User: The target is the bacterial large ribosomal subunit protein uL23. Where does this antibody Fv sit on it?

Target: MRDLFAILRTARITEKATMLREKNQYLFDVDPKATKIDVKKAVEKAFGKKVLKVNLFNVRPKTKWSRMGRPGKTSRIKRAVVQLAPGEKIDIMV

Starting Fv: VH: QVQLVQSGAEVKKPGSSVKVSCKASGGTRTVYADHWVRQAPGQGLEWIGKIFEKFGALVYNQKFKGRATITADKSTSTAYMELSSLRSEDTAVYYCARADGSDGDGFAYWGQGTLVTVSS VL: QIQLTQSPSSLSASVGDRVTITCSASSSVSYMYWYQQKPGKAPKAWIYYTNNLHSGVPSRFSGSGSGTDYTLTISSLQPEDFATYYCQQEDNYPYTFGGGTKVEIK

Predicted complex (target, then binder):
Amino acid sequence: MRDLFAILRTARITEKATMLREKNQYLFDVDPKATKIDVKKAVEKAFGKKVLKVNLFNVRPKTKWSRMGRPGKTSRIKRAVVQLAPGEKIDIMV
Amino acid sequence: QVQLVQSGAEVKKPGSSVKVSCKASGGTRTVYADHWVRQAPGQGLEWIGKIFEKFGALVYNQKFKGRATITADKSTSTAYMELSSLRSEDTAVYYCARADGSDGDGFAYWGQGTLVTVSS
Amino acid sequence: QIQLTQSPSSLSASVGDRVTITCSASSSVSYMYWYQQKPGKAPKAWIYYTNNLHSGVPSRFSGSGSGTDYTLTISSLQPEDFATYYCQQEDNYPYTFGGGTKVEIK
């Protein structure tokens, strides 16, 4: 059985993440192999909040050591936008 | 292997509060949840709530919402549960229990229990 | 909230007996969890995901069931098995336990 909490890696607190929270949406970095179902279960179990939908996308991380405009060795980051049911809210600690 | 050691027994008057501690040692797991469960004398087990340490996420049994407060201190590896407005019905042994982050293998580790007696 | 009803609430049995404890949920759950508790002690995790034994649990214990009906079975009762057994669900918050089944020596 897959560990559902190993799926949620980081809660994003960037300016974009803050703007999404105004729409009751929450941004997480997740396991690259995670499915929408995995993320929904993990968020609902971890926070006790109902999730209406999950959108997944891949992001290539920016590199601090780019030489001559080339990125260094980077791993792919999978991110999830998690939409909560009306009236549900997550407090994310930094 | 995790060991959970709880604070000692307490005798409290109605209307007061109690704060039970649960110190963890011996584990290397970085993703876990700490749960609080109570057991009144001669009765069954009742879930109070949990904290998922990684995000500080809290879930309470609605029965205790407004009276129970669960917190954690990462620097001392200690979780706390405070119950306010105590009544005689709150007399019970209070347990902390630790699960993996998904609770998937259940409550694998338990503290020894803390008897809280509420009497006038 | 999902209520769990255990049956029987208590039983007396002899060493060597086959013992079956039932746990009925008020609505369908995906898995059942079981705990053993001896007097004056904290509960111990016993069975997870319906039918998986925790480390150190003797093979005479088994779990089964699906939907709303789950069982814990002891194939040949031993003296150390006298305890109270609780079922538990984790499908919905709040997590809930059954009322317990006390297994006593005859």

Model: The site spans helical Leu4, Phe5 and Glu44 to Phe47, strand residues Arg9 to Ala11, and nearby loops. Antibody residues carry H: or L: for heavy or light chain, target residues have no prefix, and numbering is sequential along each chain. All structures and rankings here come from computation, not measurement.

User: What happens with H:Phe55Leu and L:Tyr31Ile?

Model: The design ranks far worse than the start. H:Phe55 in CDR-H2 nestles against Leu8, Thr10, Ala11 and Phe47, while L:Tyr31 only grazes Met1. The variant has no reliable pose. Leucine may underfill the ring's space, though the two effects cannot be separated.

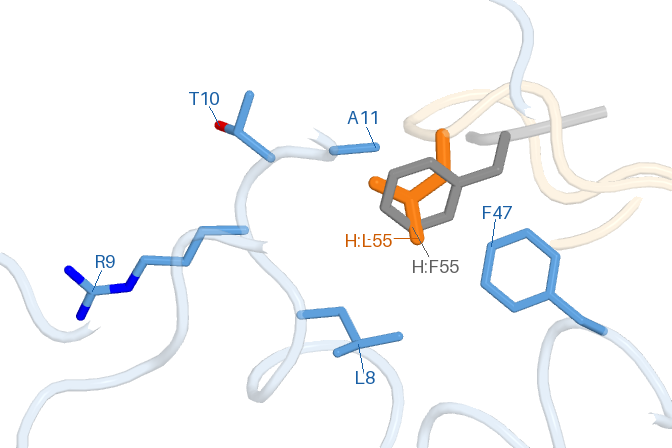
H:Phe55Leu beside Leu8, Thr10, Ala11 and Phe47, with the old side chain gray, the new one orange and target residues blue. Throughout, dashed lines are the polar contacts of just the one model drawn; the text counts only contacts that most of the models share.

User: And H:Val59Asn with H:Gly101Leu?

Model: This comes out far behind in the prediction. H:Val59 rests on Phe47, and H:Gly101 in CDR-H3 brushes Phe5. The new placement is uncertain, but a polar amide plausibly suits Phe47 less well than valine does.

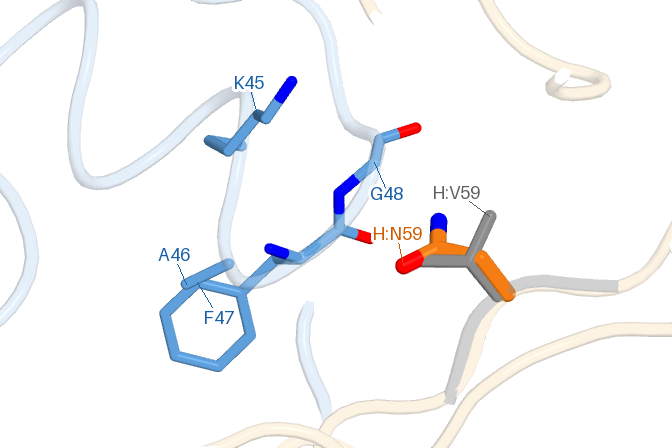
H:Val59Asn near Phe47, with the variant overlaid on the parent's pose.

User: How about H:Phe52Leu and H:Lys54Gln?

Model: They are computed to be strongly unfavorable. H:Phe52 lies against Phe5 and Ala46, and H:Lys54 hydrogen-bonds to the backbone of Leu8 and Arg9. No dependable pose emerges, perhaps because the shorter replacements cannot maintain those CDR-H2 contacts.

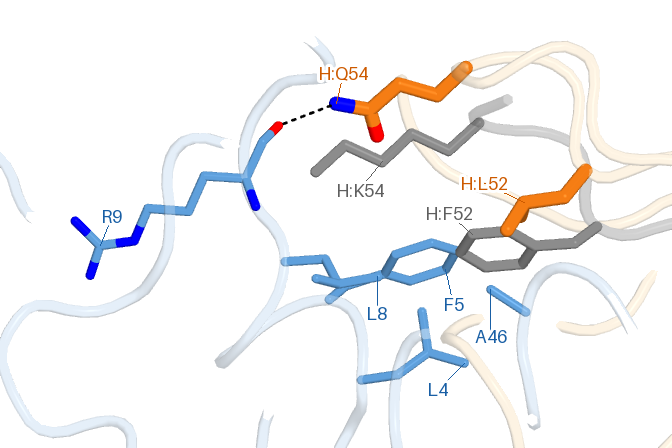
H:Phe52Leu and H:Lys54Gln with Phe5, Leu8, Arg9 and Ala46.

User: What about H:Val31Thr and H:Asp100Met?

Model: This design ranks better and becomes the parent sequence. In CDR-H1, H:Thr31 touches Phe5 more lightly than valine does, and neither H:Asp100 nor H:Met100 holds a steady target contact. Elsewhere, H:Ser102 gains a hydrogen bond to the Leu4 backbone. The mutated residues' own contacts don't explain the gain, which may reflect an adjustment of CDR-H3.

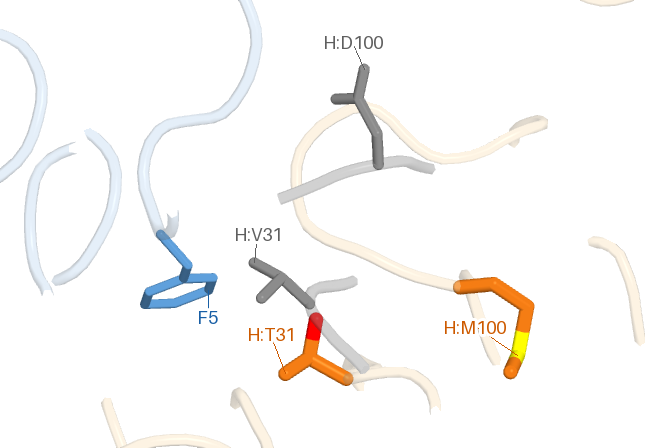
H:Val31Thr and H:Asp100Met shown with Phe5.

User: How do H:Lys54Ile and H:Val59Asn fare?

Model: They are predicted to diminish binding sharply. In the parent sequence, H:Lys54 meets Phe5 and bonds to the Arg9 backbone, while H:Val59 covers Phe47 and Gly48. The variant cannot be placed reliably. Isoleucine's side chain cannot donate a hydrogen bond and asparagine is less hydrophobic than valine, so either could contribute.

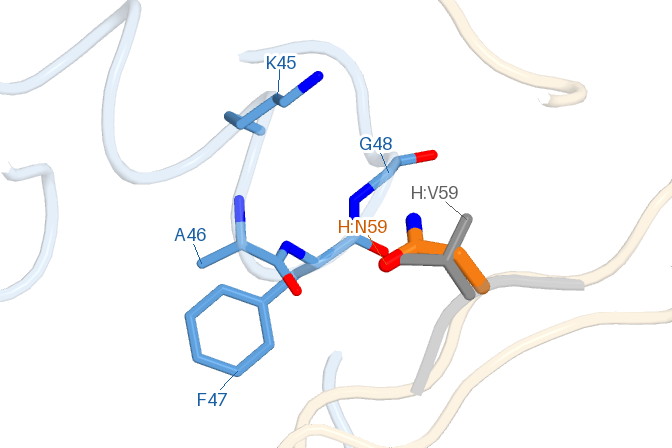
H:Val59Asn near Phe47 and Gly48, overlaid on the parent's pose.

User: And H:Ser102Trp with L:Asp91Gly?

Model: That pair ranks far worse. H:Ser102 fits against Leu4 and Phe5, hydrogen-bonding to Asp3 and the Leu4 backbone, whereas L:Asp91 has no lasting target contact. Tryptophan may be too bulky here, although there is no trustworthy pose to confirm it.

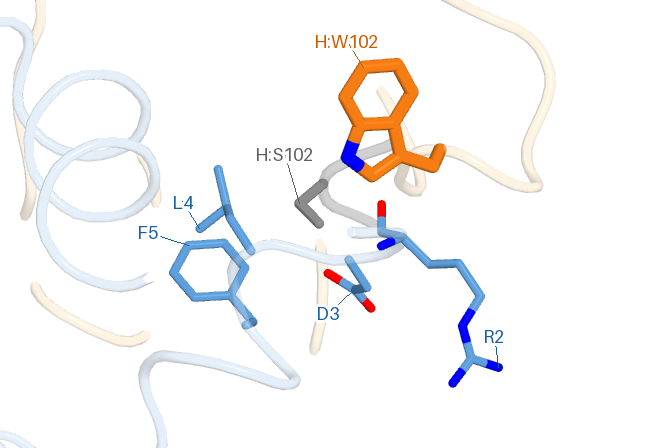
H:Ser102Trp near Asp3, Leu4 and Phe5, overlaid on the parent's pose.

User: What do H:Ala57Val and H:Val59Asn do?

Model: The prediction puts them far behind. Both original residues lean on Phe47, and the variant's position is unresolved. Extra branching at one position or polarity at the other may spoil the fit around that ring.

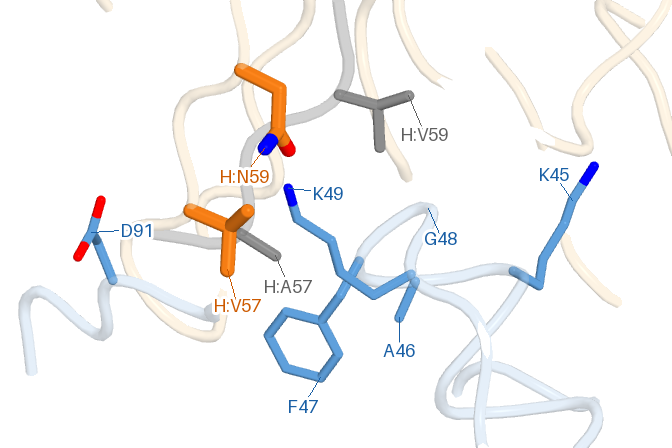
H:Ala57Val and H:Val59Asn around Phe47 and Gly48.

User: How about H:Ala57Phe with L:Tyr93Gly?

Model: This is computed to be highly unfavorable. H:Ala57 touches Phe47, while L:Tyr93 in CDR-L3 lies over Lys45 and Gly48 and bonds to the Lys45 backbone. No convincing complex is modelled. Phenylalanine may crowd Phe47, and glycine removes the tyrosine side chain altogether.

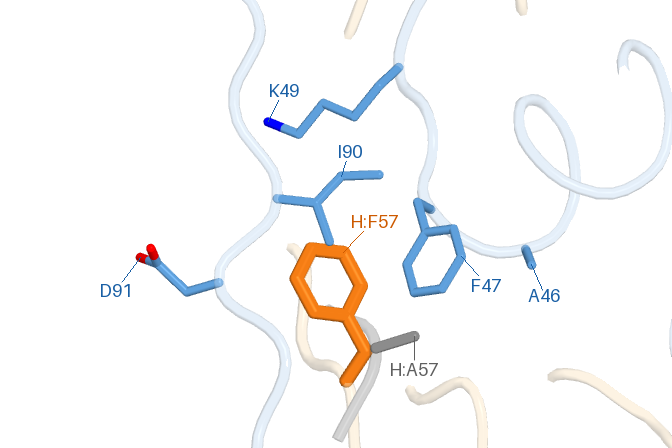
H:Ala57Phe near Ala46, Phe47 and Lys49.

User: And H:Ser102Gly with L:Tyr31Asp?

Model: The design comes out ahead in the prediction and is the new parent sequence. H:Gly102 trades serine's contacts for a hydrogen bond from its backbone to Asp3. In CDR-L1, L:Asp31 forms a salt bridge with Arg2, where tyrosine has no steady partner.

The pose also shifts: H:Thr31 settles on Phe5, L:Tyr49 meets Arg2, and H:Lys50 bonds to the Ala46 backbone, while L:Glu90 and L:Tyr95 lose hydrogen bonds to Lys45. Charge pairing, glycine's flexibility or both may be responsible.

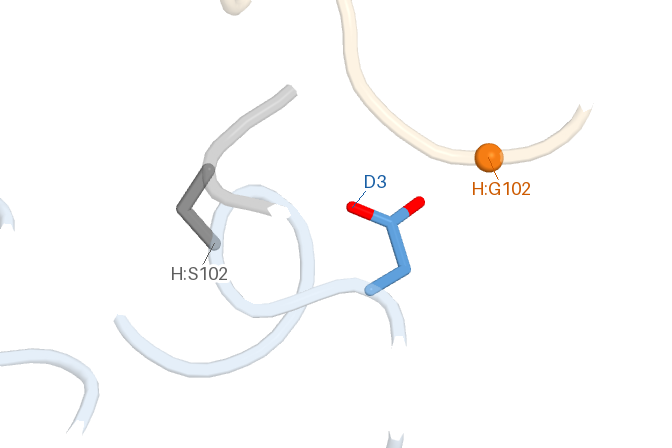
H:Ser102Gly beside Asp3, with the old binder overlaid on the new pose.

User: What about H:Phe55Trp and L:Glu90Leu?

Model: They rank far worse. Tryptophan keeps Leu8 and Phe47 but loses Thr10 and Ala11, and L:Leu90 offers Lys45 a backbone hydrogen bond in place of a salt bridge. H:Lys50 loses its bond to Ala46, and H:Lys54 and H:Val59 lose their packing against Arg9 and Phe47. The larger ring may displace CDR-H2, and the missing charge may also matter.

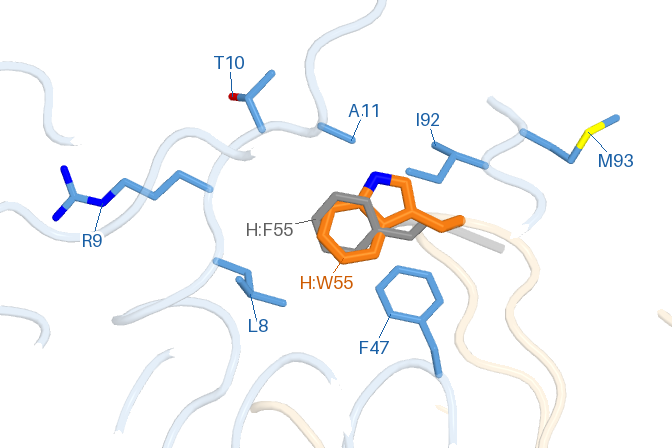
H:Phe55Trp among Leu8, Thr10, Ala11 and Phe47.

User: How do H:Val59Phe and L:Asp31Tyr compare?

Model: They are predicted to diminish binding greatly. A bulky ring replaces the valine against Phe47, and tyrosine removes the charge that pairs with Arg2. With no reliable pose, either remains a plausible cause.

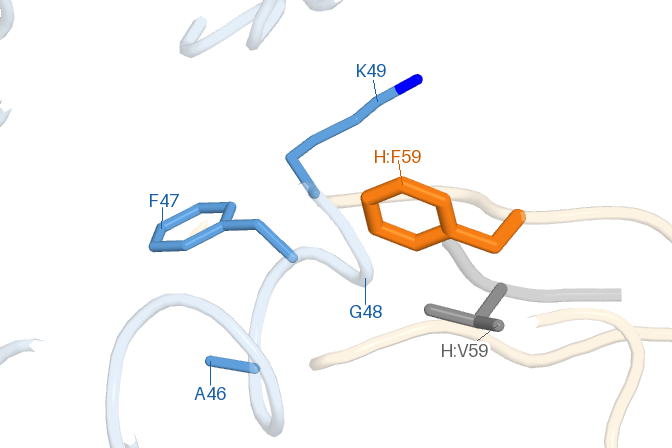
H:Val59Phe near Phe47 and Gly48.

User: And H:Phe55Met with H:Val59Leu?

Model: This falls far behind in the prediction. Methionine retains Leu8, Thr10 and Phe47 and exchanges Ala11 for Phe28, while leucine still reaches Phe47. Such similar contacts don't explain so large a drop, though side-chain shape may matter.

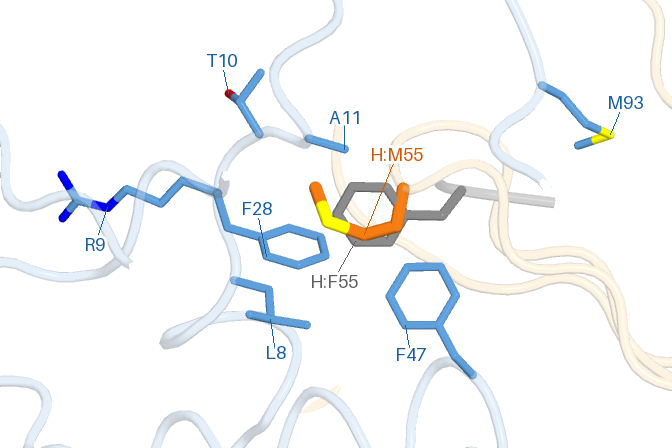
H:Phe55Met among Leu8, Thr10, Ala11, Phe28 and Phe47.

User: What happens with H:Val59Ala and L:Tyr95Val?

Model: The design ranks far worse. Alanine scarcely reaches Phe47, and L:Val95 loses tyrosine's faint contact with Lys45. The light chain also gives up its Arg2 contacts and the packing of L:Tyr93 against Lys45. New salt bridges from H:Arg29 to Asp3 and H:Asp105 to Lys45, plus a backbone bond between H:Phe55 and Met93, apparently don't compensate.

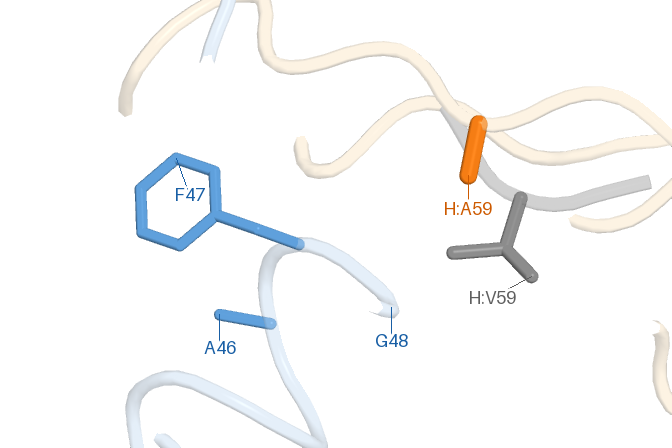
H:Val59Ala beside Ala46, Phe47 and Gly48.

User: How about H:Lys50Asp and H:Ala57Val?

Model: They are computed to be very unfavorable. H:Lys50 donates hydrogen bonds to the backbone of Lys45 and Ala46, which a short, negative aspartate cannot reproduce. Valine may also crowd alanine's spot against Phe47, but the variant's placement is uncertain.

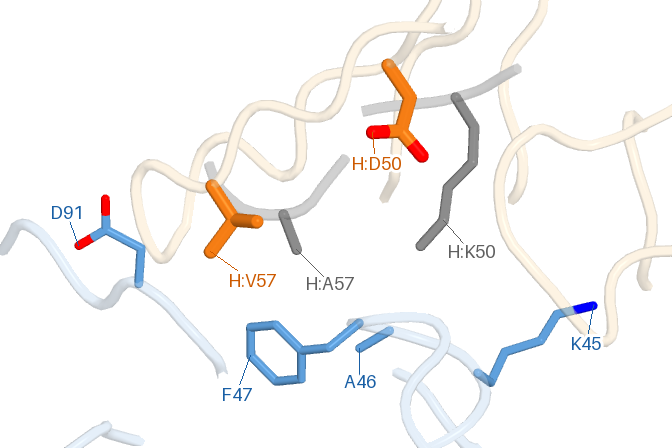
H:Lys50Asp and H:Ala57Val near Lys45, Ala46 and Phe47.

User: And H:Phe55Arg with L:Tyr95Lys?

Model: This pair ranks far worse. Arginine brings charge to the largely nonpolar patch that H:Phe55 fills, and lysine replaces a tyrosine close to Lys45. No credible pose results, possibly because of charge burial or repulsion.

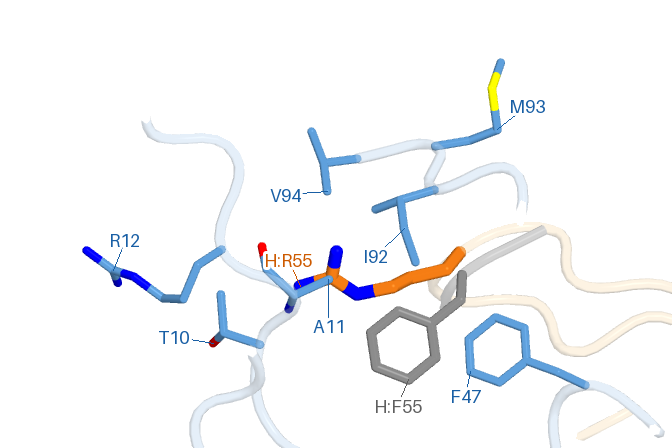
H:Phe55Arg near Thr10, Ala11 and Phe47, overlaid on the parent's pose.

User: What about H:Ala99Glu and H:Gly101Gln?

Model: They are predicted to boost binding, and both join the parent sequence. H:Glu99 keeps alanine's contact with Phe5 and adds a salt bridge to Lys45. H:Gln101 rests against Asp3, which glycine only skims. H:Arg29 now pairs with Asp3, H:Gly102 bonds backbone to backbone with Leu4, and H:Asp103 touches Leu4, although H:Thr31 loses its packing against Phe5. The added charge pairs and closer CDR-H3 fit may both help.

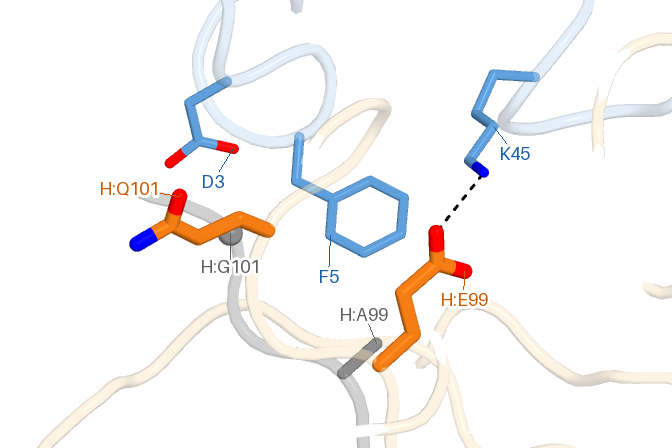
H:Ala99Glu and H:Gly101Gln with Asp3, Phe5 and Lys45.

User: Which design ranks best overall?

Model: The one carrying H:Val31Thr, H:Ala99Glu, H:Asp100Met, H:Gly101Gln, H:Ser102Gly and L:Tyr31Asp. It ranks far better than the start, with moderate confidence in its predicted interface.

Its sequence: VH: QVQLVQSGAEVKKPGSSVKVSCKASGGTRTTYADHWVRQAPGQGLEWIGKIFEKFGALVYNQKFKGRATITADKSTSTAYMELSSLRSEDTAVYYCAREMQGDGDGFAYWGQGTLVTVSS VL: QIQLTQSPSSLSASVGDRVTITCSASSSVSDMYWYQQKPGKAPKAWIYYTNNLHSGVPSRFSGSGSGTDYTLTISSLQPEDFATYYCQQEDNYPYTFGGGTKVEIK

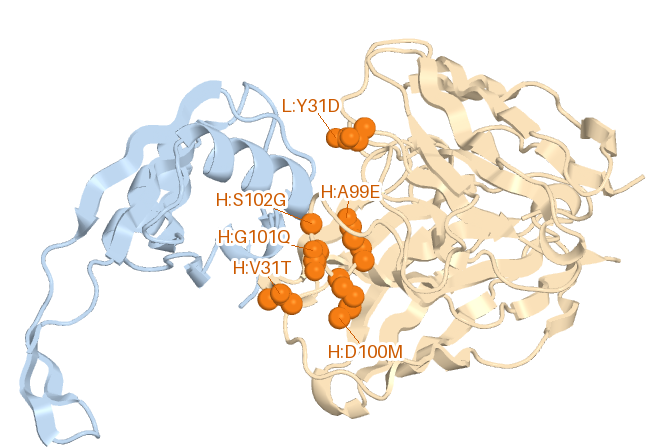
The final complex, with the target pale blue, the binder pale orange and side chains that differ from the start as orange spheres.

User: What does this target want from a binder?

Model: The mutations come in pairs, so individual preferences are inferences. The predictions favor a closely fitted CDR-H2: aromatic H:Phe52 against Phe5 and Ala46, H:Phe55 between Leu8 and Phe47, and compact, nonpolar H:Ala57 and H:Val59 beside Phe47. H:Lys50 and H:Lys54 supply long hydrogen-bond donors to the target backbone.

Around that core, they favor acidic H:Glu99 and L:Glu90 with hydrogen-bonding L:Tyr93 and L:Tyr95 at Lys45, basic H:Arg29 and polar H:Gln101 at Asp3, and small H:Gly102 by Leu4. Acidic L:Asp31 may help, though its Arg2 bridge is not among the final design's main contacts.

The predictions argue against replacing the CDR-H2 phenylalanines or lysines, changing size or polarity beside Phe47, crowding Leu4, or stripping Lys45 of its partners.